# Ranking minibinder variants against a HEAT repeat protein

The target was a HEAT repeat protein from Actinomycetes, possibly a single domain of a longer chain.

Target sequence: MTEDPPLDQRRAEWAEDLTNSDVAVSTRALLALTYEDPDRRRVEQILLDCLRPAVDPQLRALAVTCMGHVGRLHGAVSPDIVTRLRGLLSDPALGGRAEDALDDIASFVGLKGDAEPG

Its binding site was a surface formed by helices, and its partner was a helical minibinder of 92 residues.

Starting binder sequence: SEKYRAIKEAIREKVRSLKEQNGTVEDIRNAFLEIQKMAEEAGLGNDKRLIGMFLRQVFGRFPREQFLAMVKIVAEIRGEFTEEDLLHMVYM

Backbone model:
């Protein structure tokens, strides 16, 4: 039994939910799009955008964790994800999560062999 | 810390090795118990990041069915955590 809406509709709903003032709604949407949107680069750009200083701290923290999920789910990440995570290692609020995300990337990126950007 | 990093390396290598040797859910359970013993000896027995890492390693290397079975098993071993708590450690 198929209950999933078309991808474009799900993307619109996730985008709307990401701006919701209720962090439970926005974190659920970020996690869902990370797992369900097949376009890795699109997901990565959304995650990077969620690191803006004005974004809720809980959503920012989840965005860092989700960068690790991208590496595990896709076996690849873009170079700007790695660069951003390394830059966060000294951040008092996000550094631990950034280390964990880099560990996930190290564990799973390279299984496809295209993890070496220029 | 060096102890935290050593436990992370043990998690990664043990789960990878189990996948390579077609480990069963019981093998994964025993690996979790070994990791928990290491963590307890290091003063990190309640460190949620280590538990989350272990389960993410399982999730990334084994079928979803075995991952979900391990969430249930870890909840049985660590009775202070529900399955929902453990999924939170994995995802969040």
């Amino acid at each position: 039994m198929t209950e999933d809406p078309p991808l474009d509709q799900r993307r619109a709903e996730w985008a709307e939910d990401l701006t919701n003032s209720d962090v439970a709604v926005s974190t659920r949407a970020l996690l869902a799009l990370t797992y369900e949107d097949p376009d890795r680069r699109r997901v990565e750009q959304i995650l990077l955008d969620c690191l803006r200083p004005a974004v809720d701290p809980q959503l920012r923290a989840l965005a860092v964790t989700c960068m690790g999920h991208v590496g595990r789910l896709h076996g690849a990440v873009s170079p700007d994800i790695v660069t951003r995570l390394r830059g966060l290692l000294s951040d008092p609020a996000l550094g631990g999560r950034a280390e964990d995300a880099l560990d996930d990337i190290a564990s799973f990126v390279g299984l496809k062999g295209d993890a070496e950007p220029g | 810390s060096e102890k935290y990093r050593a436990i992370k390396e043990a998690i990664r290598e043990k789960v990878r090795s189990l996948k390579e040797q077609n480990g069963t859910v019981e093998d994964i359970r025993n690996a979790f118990l070994e990791i928990q013993k290491m963590a307890e000896e290091a003063g990190l027995g309640n460190d949620k990041r280590l538990i989350g890492m272990f389960l993410r390693q399982v999730f990334g290397r084994f079928p979803r069915e075995q991952f979900l079975a391990m969430v249930k098993i870890v909840a049985e071993i660590r009775g202070e955590f529900t399955e929902e708590d453990l999924l939170h450690m994995v995802y969040m």

One part of the target's site was acidic, with Glu99, Asp100, Asp103 and Asp104 following Gly96 and Arg97 and leading on to Ala106, Ser107 and Phe108. The other part mixed nonpolar, aromatic and polar side chains: Leu31, Tyr35, Leu62, Thr65, His69 and Arg72.

Every structure and every effect on binding described here was predicted by computation, not measured. Each variant carried one mutation in the binder and was compared with the reference, meaning the best design up to that point.

## The binder's C-terminus and the start of helix 1

For the binder in complex with the target, p.Tyr91Ala was predicted to be a strongly affinity-reducing change. In the starting design, Tyr91 on helix 5 rested against the target's Leu31 and Tyr35, while its backbone formed a hydrogen bond with the target's His69. With alanine there, the binder could not be placed on the target with confidence. Alanine has the same backbone groups but only a methyl for a side chain, so the loss of the ring's broad packing surface was the likely cause. The starting design remained the reference.

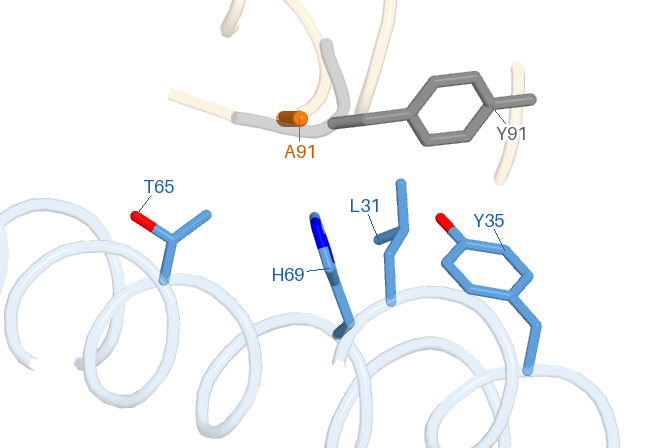
Close-up of p.Tyr91Ala laid onto the earlier design's pose, with the old side chain in gray, the new one in orange, and target residues Leu31, Tyr35, Thr65 and His69 in blue. The close-ups each come from a single predicted structure, whose polar contacts are dashed; some don't hold up in repeat predictions, and the text doesn't count them.

For the p.Arg5Glu variant, the predicted strength of binding grew. Arg5, on binder helix 1, had made no lasting contact with the target, and the glutamate that replaced it lay near the target's Glu99. Neighboring negative charges normally repel, so the contacts did not explain the gain. The mutation was carried forward, and this variant became the reference.

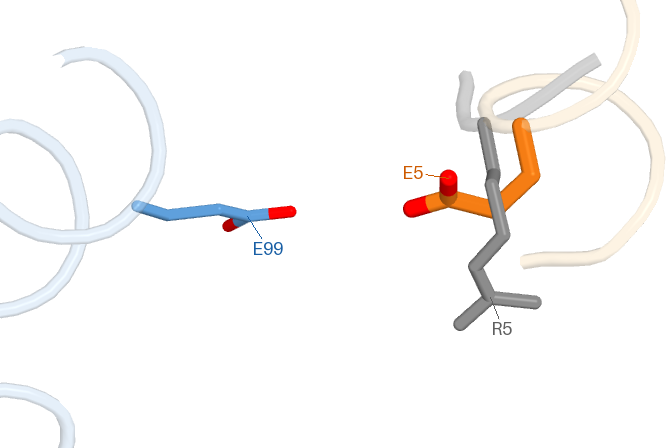
The binder's p.Arg5Glu mutation beside target residue Glu99.

When p.Met92Ser was made, the binder was expected to bind the target far worse. Met92, the binder's C-terminal residue, lay just beyond helix 5, with its side chain against the target's Leu62 and its backbone hydrogen-bonded to the target's Arg97. The serine variant had no reliable binding position. A long, flexible, nonpolar side chain can mold itself to a leucine, and short, polar serine probably could not supply that contact. Methionine was retained.

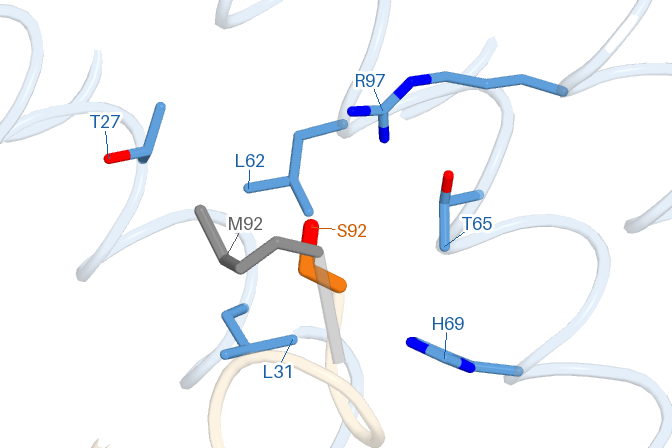
The p.Met92Ser mutation among target residues Thr27, Leu31, Leu62, Thr65, His69 and Arg97.

## Around the target's Phe108 and Leu62

For this binder, p.Arg61Lys greatly hindered predicted binding. Arg61 on helix 3 had lain against the target's Phe108, and with lysine the arrangement of the complex became uncertain. Both side chains are positive, so charge alone was evidently not enough. Arginine ends in a flat guanidinium group that can lie along an aromatic ring, which may be what the compact amine of lysine failed to reproduce. The reference was unchanged.

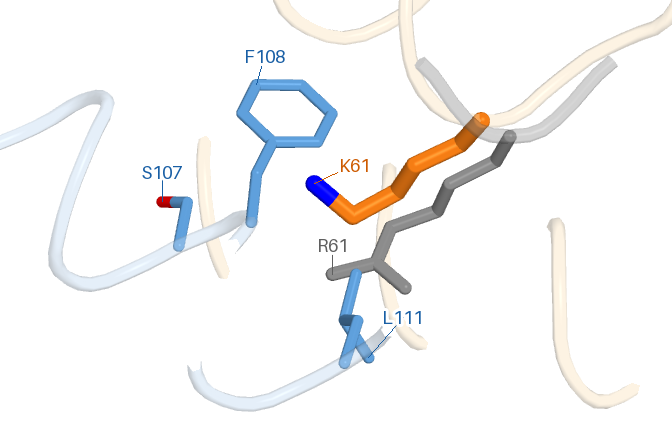
The p.Arg61Lys mutation with the target's Ser107, Phe108 and Leu111.

In the modelled complex, p.Met92His was a change that sharply reduced affinity. Where the binder's methionine had met the target's Leu62 and Arg97, histidine left no dependable fit to examine. Histidine is much larger than serine, yet it fared poorly too. Together, the two variants suggested that the position needed a pliable, nonpolar side chain, and that a rigid, polar ring was no substitute. Met92 stayed in the reference.

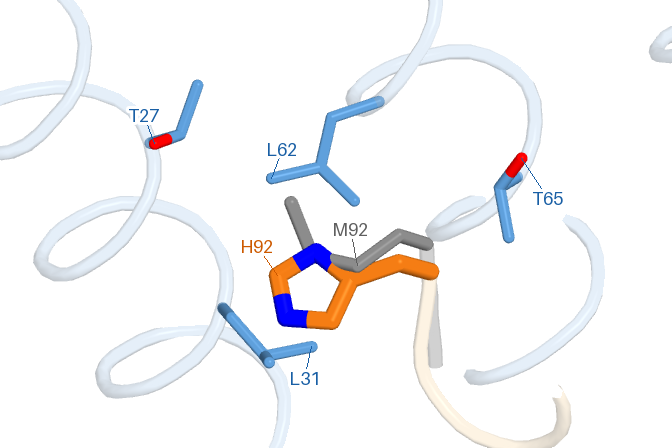
The p.Met92His mutation near target residues Thr27, Leu31, Leu62 and Thr65.

## The acidic patch

For the p.Lys8Gln variant, the computed strength of binding shrank greatly. Lys8 on binder helix 1 had formed salt bridges with the target's Glu99 and Asp103, and had also leaned against Asp103. The glutamine variant yielded no trustworthy model of the complex. Glutamine can donate hydrogen bonds but has no charge, so the result pointed to a need for a positive group between these carboxylates. The mutation was dropped.

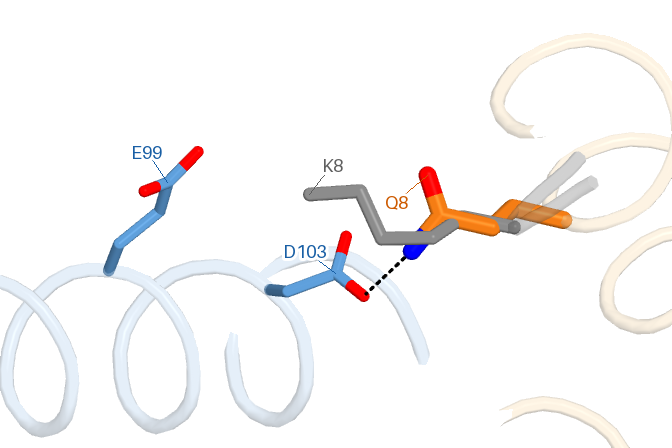
The p.Lys8Gln mutation facing the target's Glu99 and Asp103.

With p.Arg49Leu, the binder was predicted to bind the target much worse. From helix 3, Arg49 had lain over the target's Gly96 and paired its charge with Glu99 and Asp100 on the same target helix. Once it was leucine, the binder's position was in doubt. Glycine leaves an open stretch of helix that a long side chain can cross. Leucine might cover some of that surface, but it offers nothing to the acids beyond, which probably accounted for the loss. Arg49 was kept.

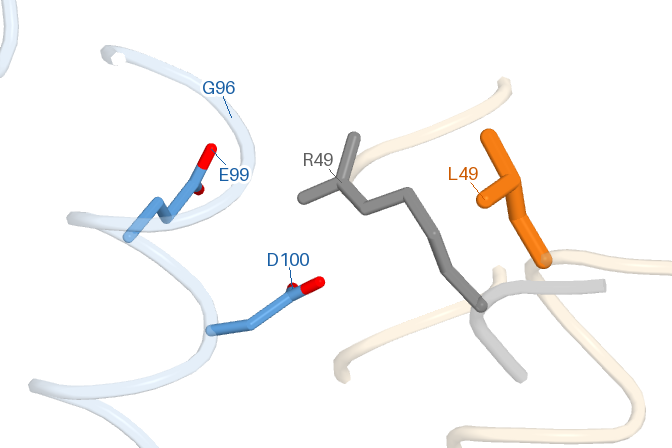
The p.Arg49Leu mutation with target residues Gly96, Glu99 and Asp100.

The p.Arg12Gln mutation hindered this binder's predicted binding. Arg12 on helix 1 only grazed the target's Asp103 and Ser107, and glutamine did the same, so direct contacts did not account for the difference. Electrostatic attraction acts beyond touching distance, however, and a positive charge at the rim of an acidic patch may have been useful even without a steady partner. The reference kept its arginine.

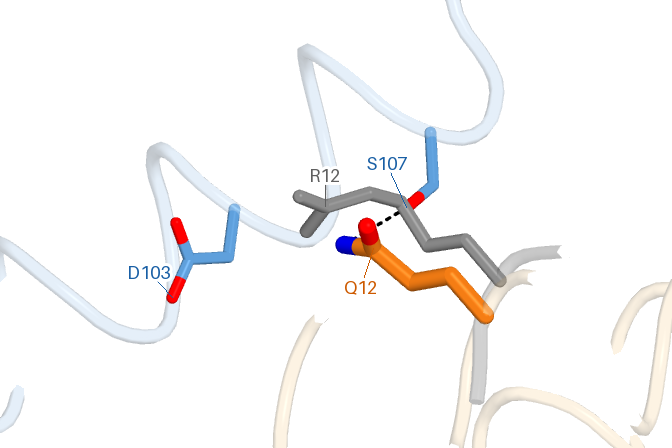
The p.Arg12Gln mutation near the target's Asp103 and Ser107.

## Aromatic side chains near the target's Tyr35 and Glu99

For the binder in complex with the target, p.Tyr91Phe was computed to be a roughly affinity-neutral change. Phenylalanine preserved the packing against the target's Tyr35 and the backbone hydrogen bond to its His69, though not the contact with its Leu31. Elsewhere, the binder's Arg56 came close to the similarly charged Arg72 of the target. Read alongside the alanine variant, this suggested that the ring mattered at position 91 and the hydroxyl was largely dispensable. With no clear gain, the mutation was not carried forward.

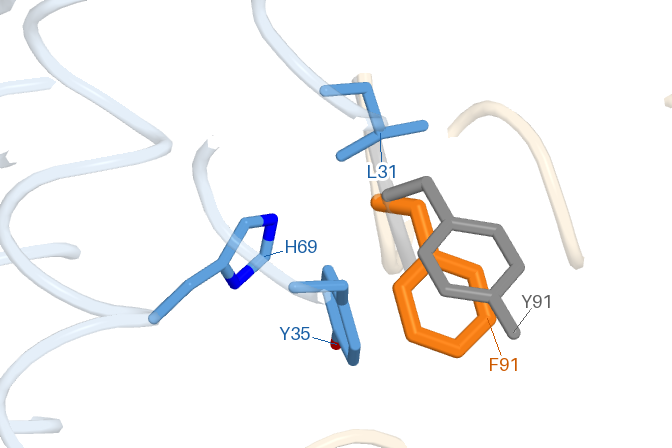
The p.Tyr91Phe mutation with target residues Leu31, Tyr35 and His69.

For the p.Tyr4Arg variant, the predicted strength of binding grew substantially. Tyr4 on binder helix 1 had merely brushed the target's Glu99 and Asp100, whereas arginine formed a salt bridge with Glu99. At the other end of the binder chain, the backbone of Met92 gained a hydrogen bond to the target's Thr65. The simplest reading was that a loosely engaged, neutral ring had given way to a side chain with the charge and reach to use the acidic surface. This variant, carrying both Arg4 and Glu5, became the reference.

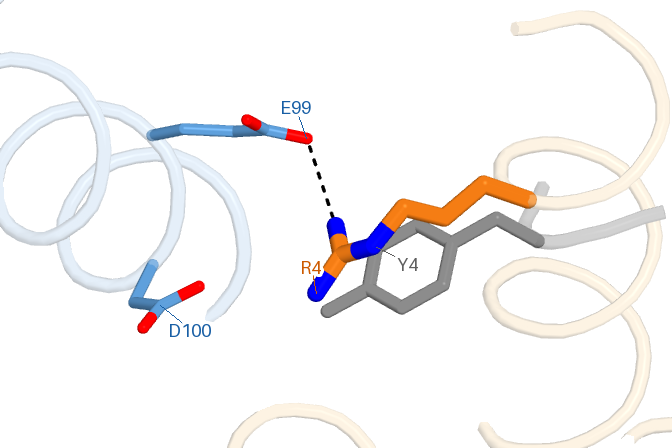
The p.Tyr4Arg mutation beside the target's Glu99 and Asp100.

When p.Phe59Trp was made, the binder was expected to bind far worse. Phe59 on helix 3 had sat against the target's Tyr35 and Arg72. Tryptophan kept those partners and also reached the target's His69, so no lost contact explained the result. The larger indole may have crowded a space better suited to a phenyl ring, since touching more of a target does not necessarily mean fitting it better. Phenylalanine was retained.

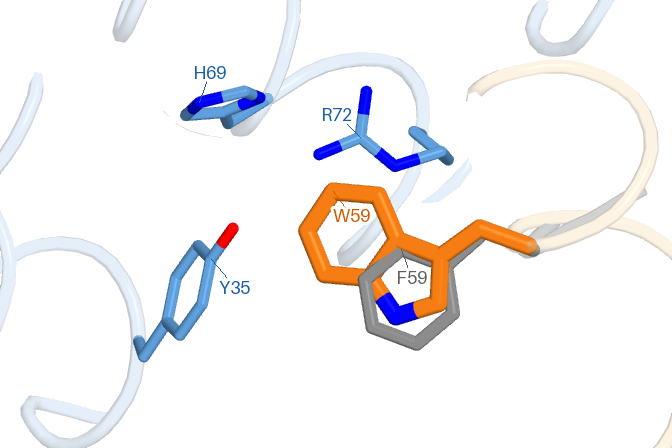
The p.Phe59Trp mutation among target residues Tyr35, His69 and Arg72.

## Helix 1 and a loop outside the contact surface

For this binder, p.Lys8Arg severely hindered binding in the prediction. Lysine had bridged the target's Glu99 and Asp103. Arginine still paired with Asp103, but it only rested against Glu99 and formed a salt bridge with the target's Asp100 instead. Since the positive charge was conserved, its shape and placement probably mattered as well. One possibility was that the wider guanidinium fitted poorly near the binder's Arg4 and Arg49, which already engaged this cluster of acids. Lys8 stayed.

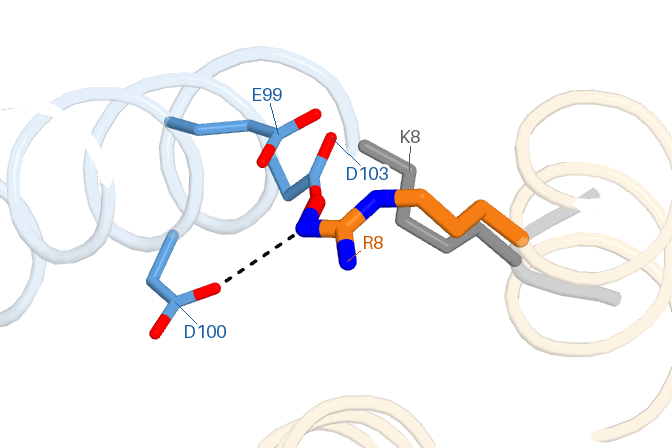
The p.Lys8Arg mutation with the target's Glu99, Asp100 and Asp103.

In the modelled complex, p.Arg4His was an affinity-reducing change. The salt bridge from the binder's Arg4 to the target's Glu99 gave way to a glancing contact. Histidine is shorter than arginine and mostly uncharged near neutral pH, so, like the original tyrosine, it was probably a weak partner for the carboxylate. The reference kept Arg4.

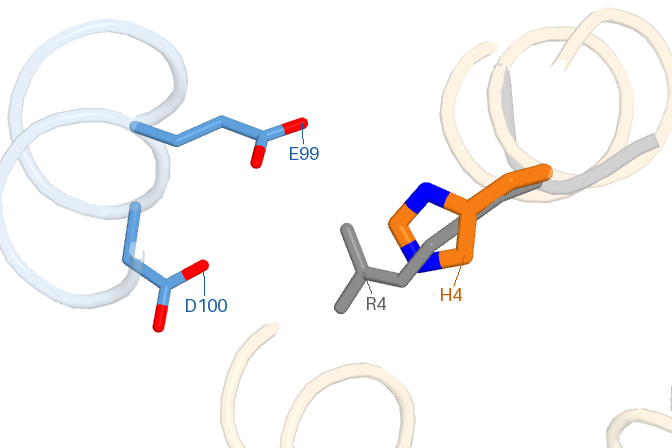
The p.Arg4His mutation near target residues Glu99 and Asp100.

For the p.Gly79Pro variant, the predicted strength of binding persisted at about the same level. Position 79 lay in a binder loop, and neither residue made steady contact with the target. Proline restricts the backbone far more than glycine does, but the loop apparently absorbed the change with little consequence for the interface. The mutation was not adopted.

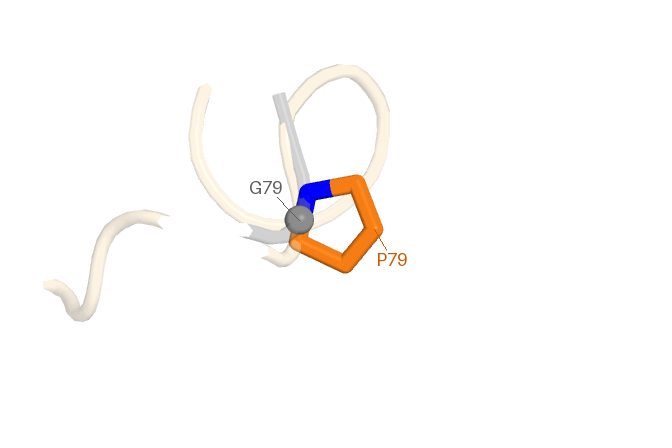
The p.Gly79Pro mutation, with no target residue close enough to be drawn.

## Helix 3 against the target's Asp104, Ser107 and Phe108

With p.Arg61Val, the binder was predicted to bind the target worse. In the current reference, Arg61 lay against the target's Phe108 and donated a hydrogen bond to the backbone of the target's Ser107. Valine lost that bond and scarcely reached the ring. Lysine had offered charge and valine offered a nonpolar surface, but neither matched arginine, which suggested that its length and flat, hydrogen-bonding tip worked together. Arg61 was retained.

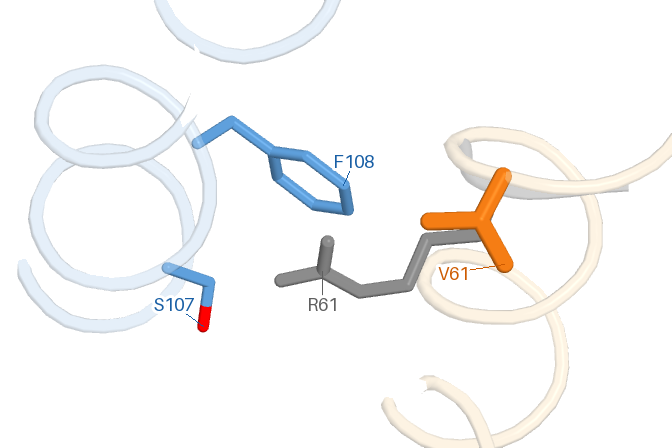
The p.Arg61Val mutation beside the target's Ser107 and Phe108.

For this binder, p.Gln57Asn helped predicted binding. Gln57 on helix 3 had hydrogen-bonded to the target's Ser107 and touched its Phe108. Asparagine, shorter by a methylene group, kept the hydrogen bond and gave up the ring contact. Other binder residues adjusted too: Met53 settled against the target's Asp103, while Arg12 exchanged the salt bridge it had by then formed with Asp103 for packing against the target's Ala106 and Ser107. The shorter amide may have let the helices seat more snugly, although no single contact could be credited. This variant became the reference, with Asn57 joining Arg4 and Glu5.

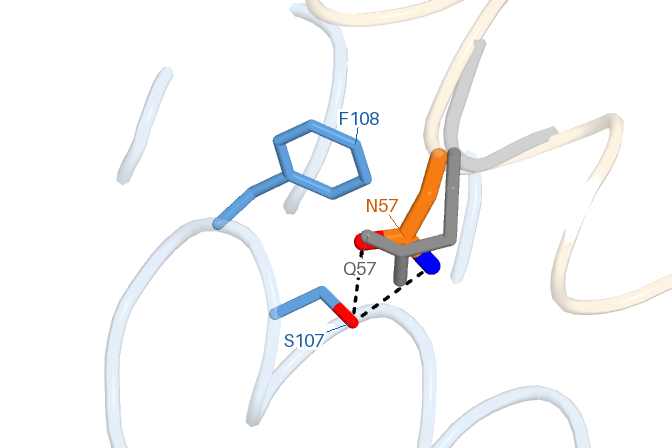
The p.Gln57Asn mutation with target residues Ser107 and Phe108.

For the binder in complex with the target, p.Arg56Glu was computed to be a strongly affinity-reducing change. Arg56 on helix 3 had lain against the target's Asp104 and formed a salt bridge with it. After the charge was reversed, no convincing bound arrangement emerged. Glutamate presumably both removed an attraction and introduced a repulsion, effects that this variant could not separate. The reference was unchanged.

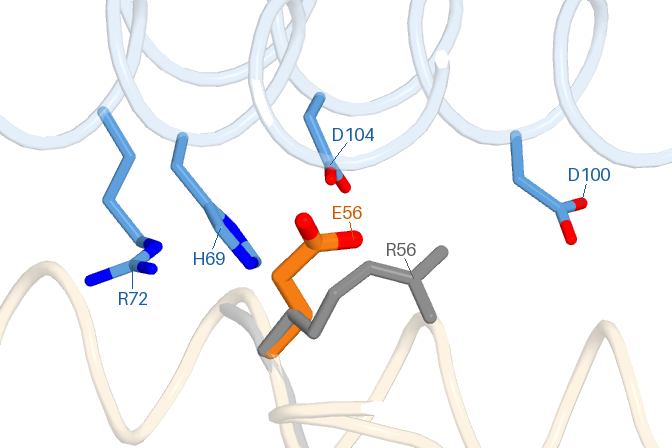
The p.Arg56Glu variant laid onto the earlier design's pose, with the target's His69, Arg72, Asp100 and Asp104.

## Helix 1 against the target's Glu99 and Asp103

For the p.Arg4Tyr variant, which restored the starting residue, the expected strength of binding shrank. The salt bridge to the target's Glu99 dwindled to a faint contact. The binder's Arg12 gained a salt bridge to the target's Asp103 and a hydrogen bond to its Ser107, but these apparently did not compensate. Arginine had now ranked above tyrosine at position 4 in two sequence backgrounds, and it was kept.

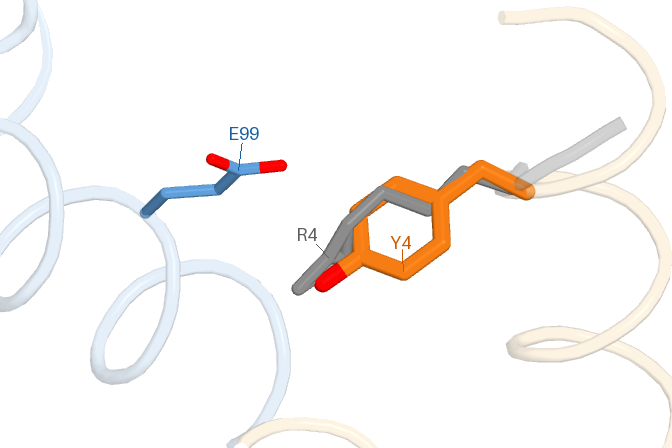
The p.Arg4Tyr mutation next to target residue Glu99.

When p.Lys8Gln was made again, now alongside Arg4 and Asn57, the binder was still predicted to bind far worse. This time the contacts could be examined. Glutamine stayed against the target's Asp103 and formed hydrogen bonds with both it and Glu99, in place of lysine's salt bridges. The binder's Glu5 also no longer sat near the like charge of the target's Glu99, yet that did not rescue the variant. Neutral hydrogen bonds to the same partners seemed a poor replacement for ion pairs, and the reference kept Lys8.

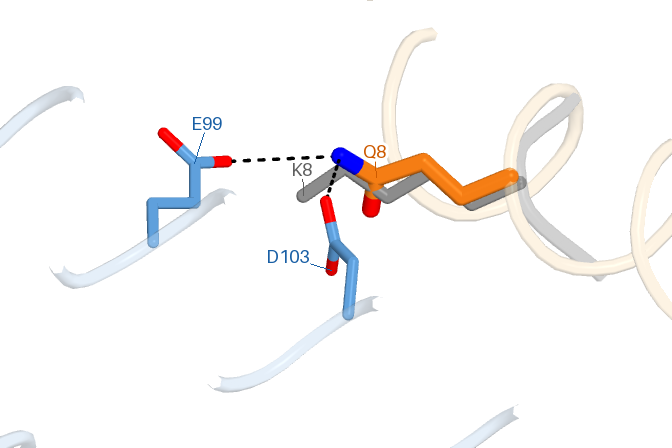
The p.Lys8Gln mutation with target residues Glu99 and Asp103.

## The interface as a whole

The best design overall carried p.Tyr4Arg, p.Arg5Glu and p.Gln57Asn. Its predicted binding was far better than that of the starting design, and its interface was modelled with confidence.

Final binder sequence: SEKREAIKEAIREKVRSLKEQNGTVEDIRNAFLEIQKMAEEAGLGNDKRLIGMFLRNVFGRFPREQFLAMVKIVAEIRGEFTEEDLLHMVYM

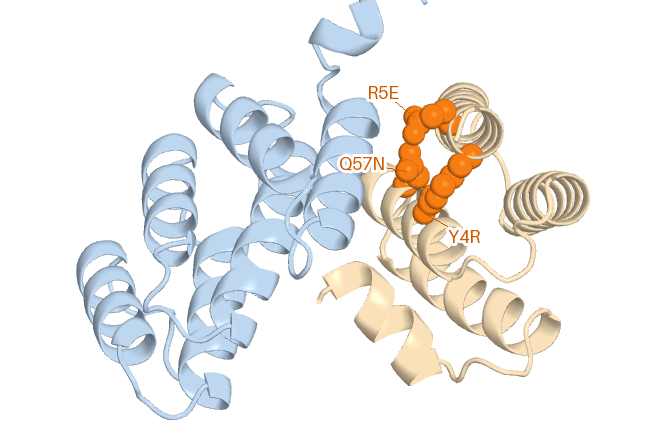
The whole final complex, with the target in pale blue, the binder in pale orange, and the side chains that differ from the start as orange spheres.

Against this target, the predictions favored well-placed positive side chains across the acidic patch: binder Arg4 for the target's Glu99, Lys8 for its Glu99 and Asp103, Arg49 for its Glu99 and Asp100, and Arg56 for its Asp104. Arginine was also preferred to glutamine at binder position 12, on the rim. Binder Glu5 was the exception, favored for reasons the contacts did not reveal.

Near the target's Ser107 and Phe108, the predictions favored a short amide at binder position 57 and arginine at 61. The other part of the site called for well-fitted packing, with phenylalanine at binder position 59 against the target's Arg72, tyrosine or phenylalanine at 91 against its Tyr35, and flexible, nonpolar methionine at 92 against its Leu62.

The predictions argued against neutralizing or reversing the binder's salt-bridging charges, removing the ring at 91, and placing polar side chains at 92. They also disfavored several swaps that look conservative: lysine to arginine at 8, phenylalanine to tryptophan at 59, and arginine to lysine at 61. At those positions, this target appeared to want a particular shape as well as a particular kind of chemistry.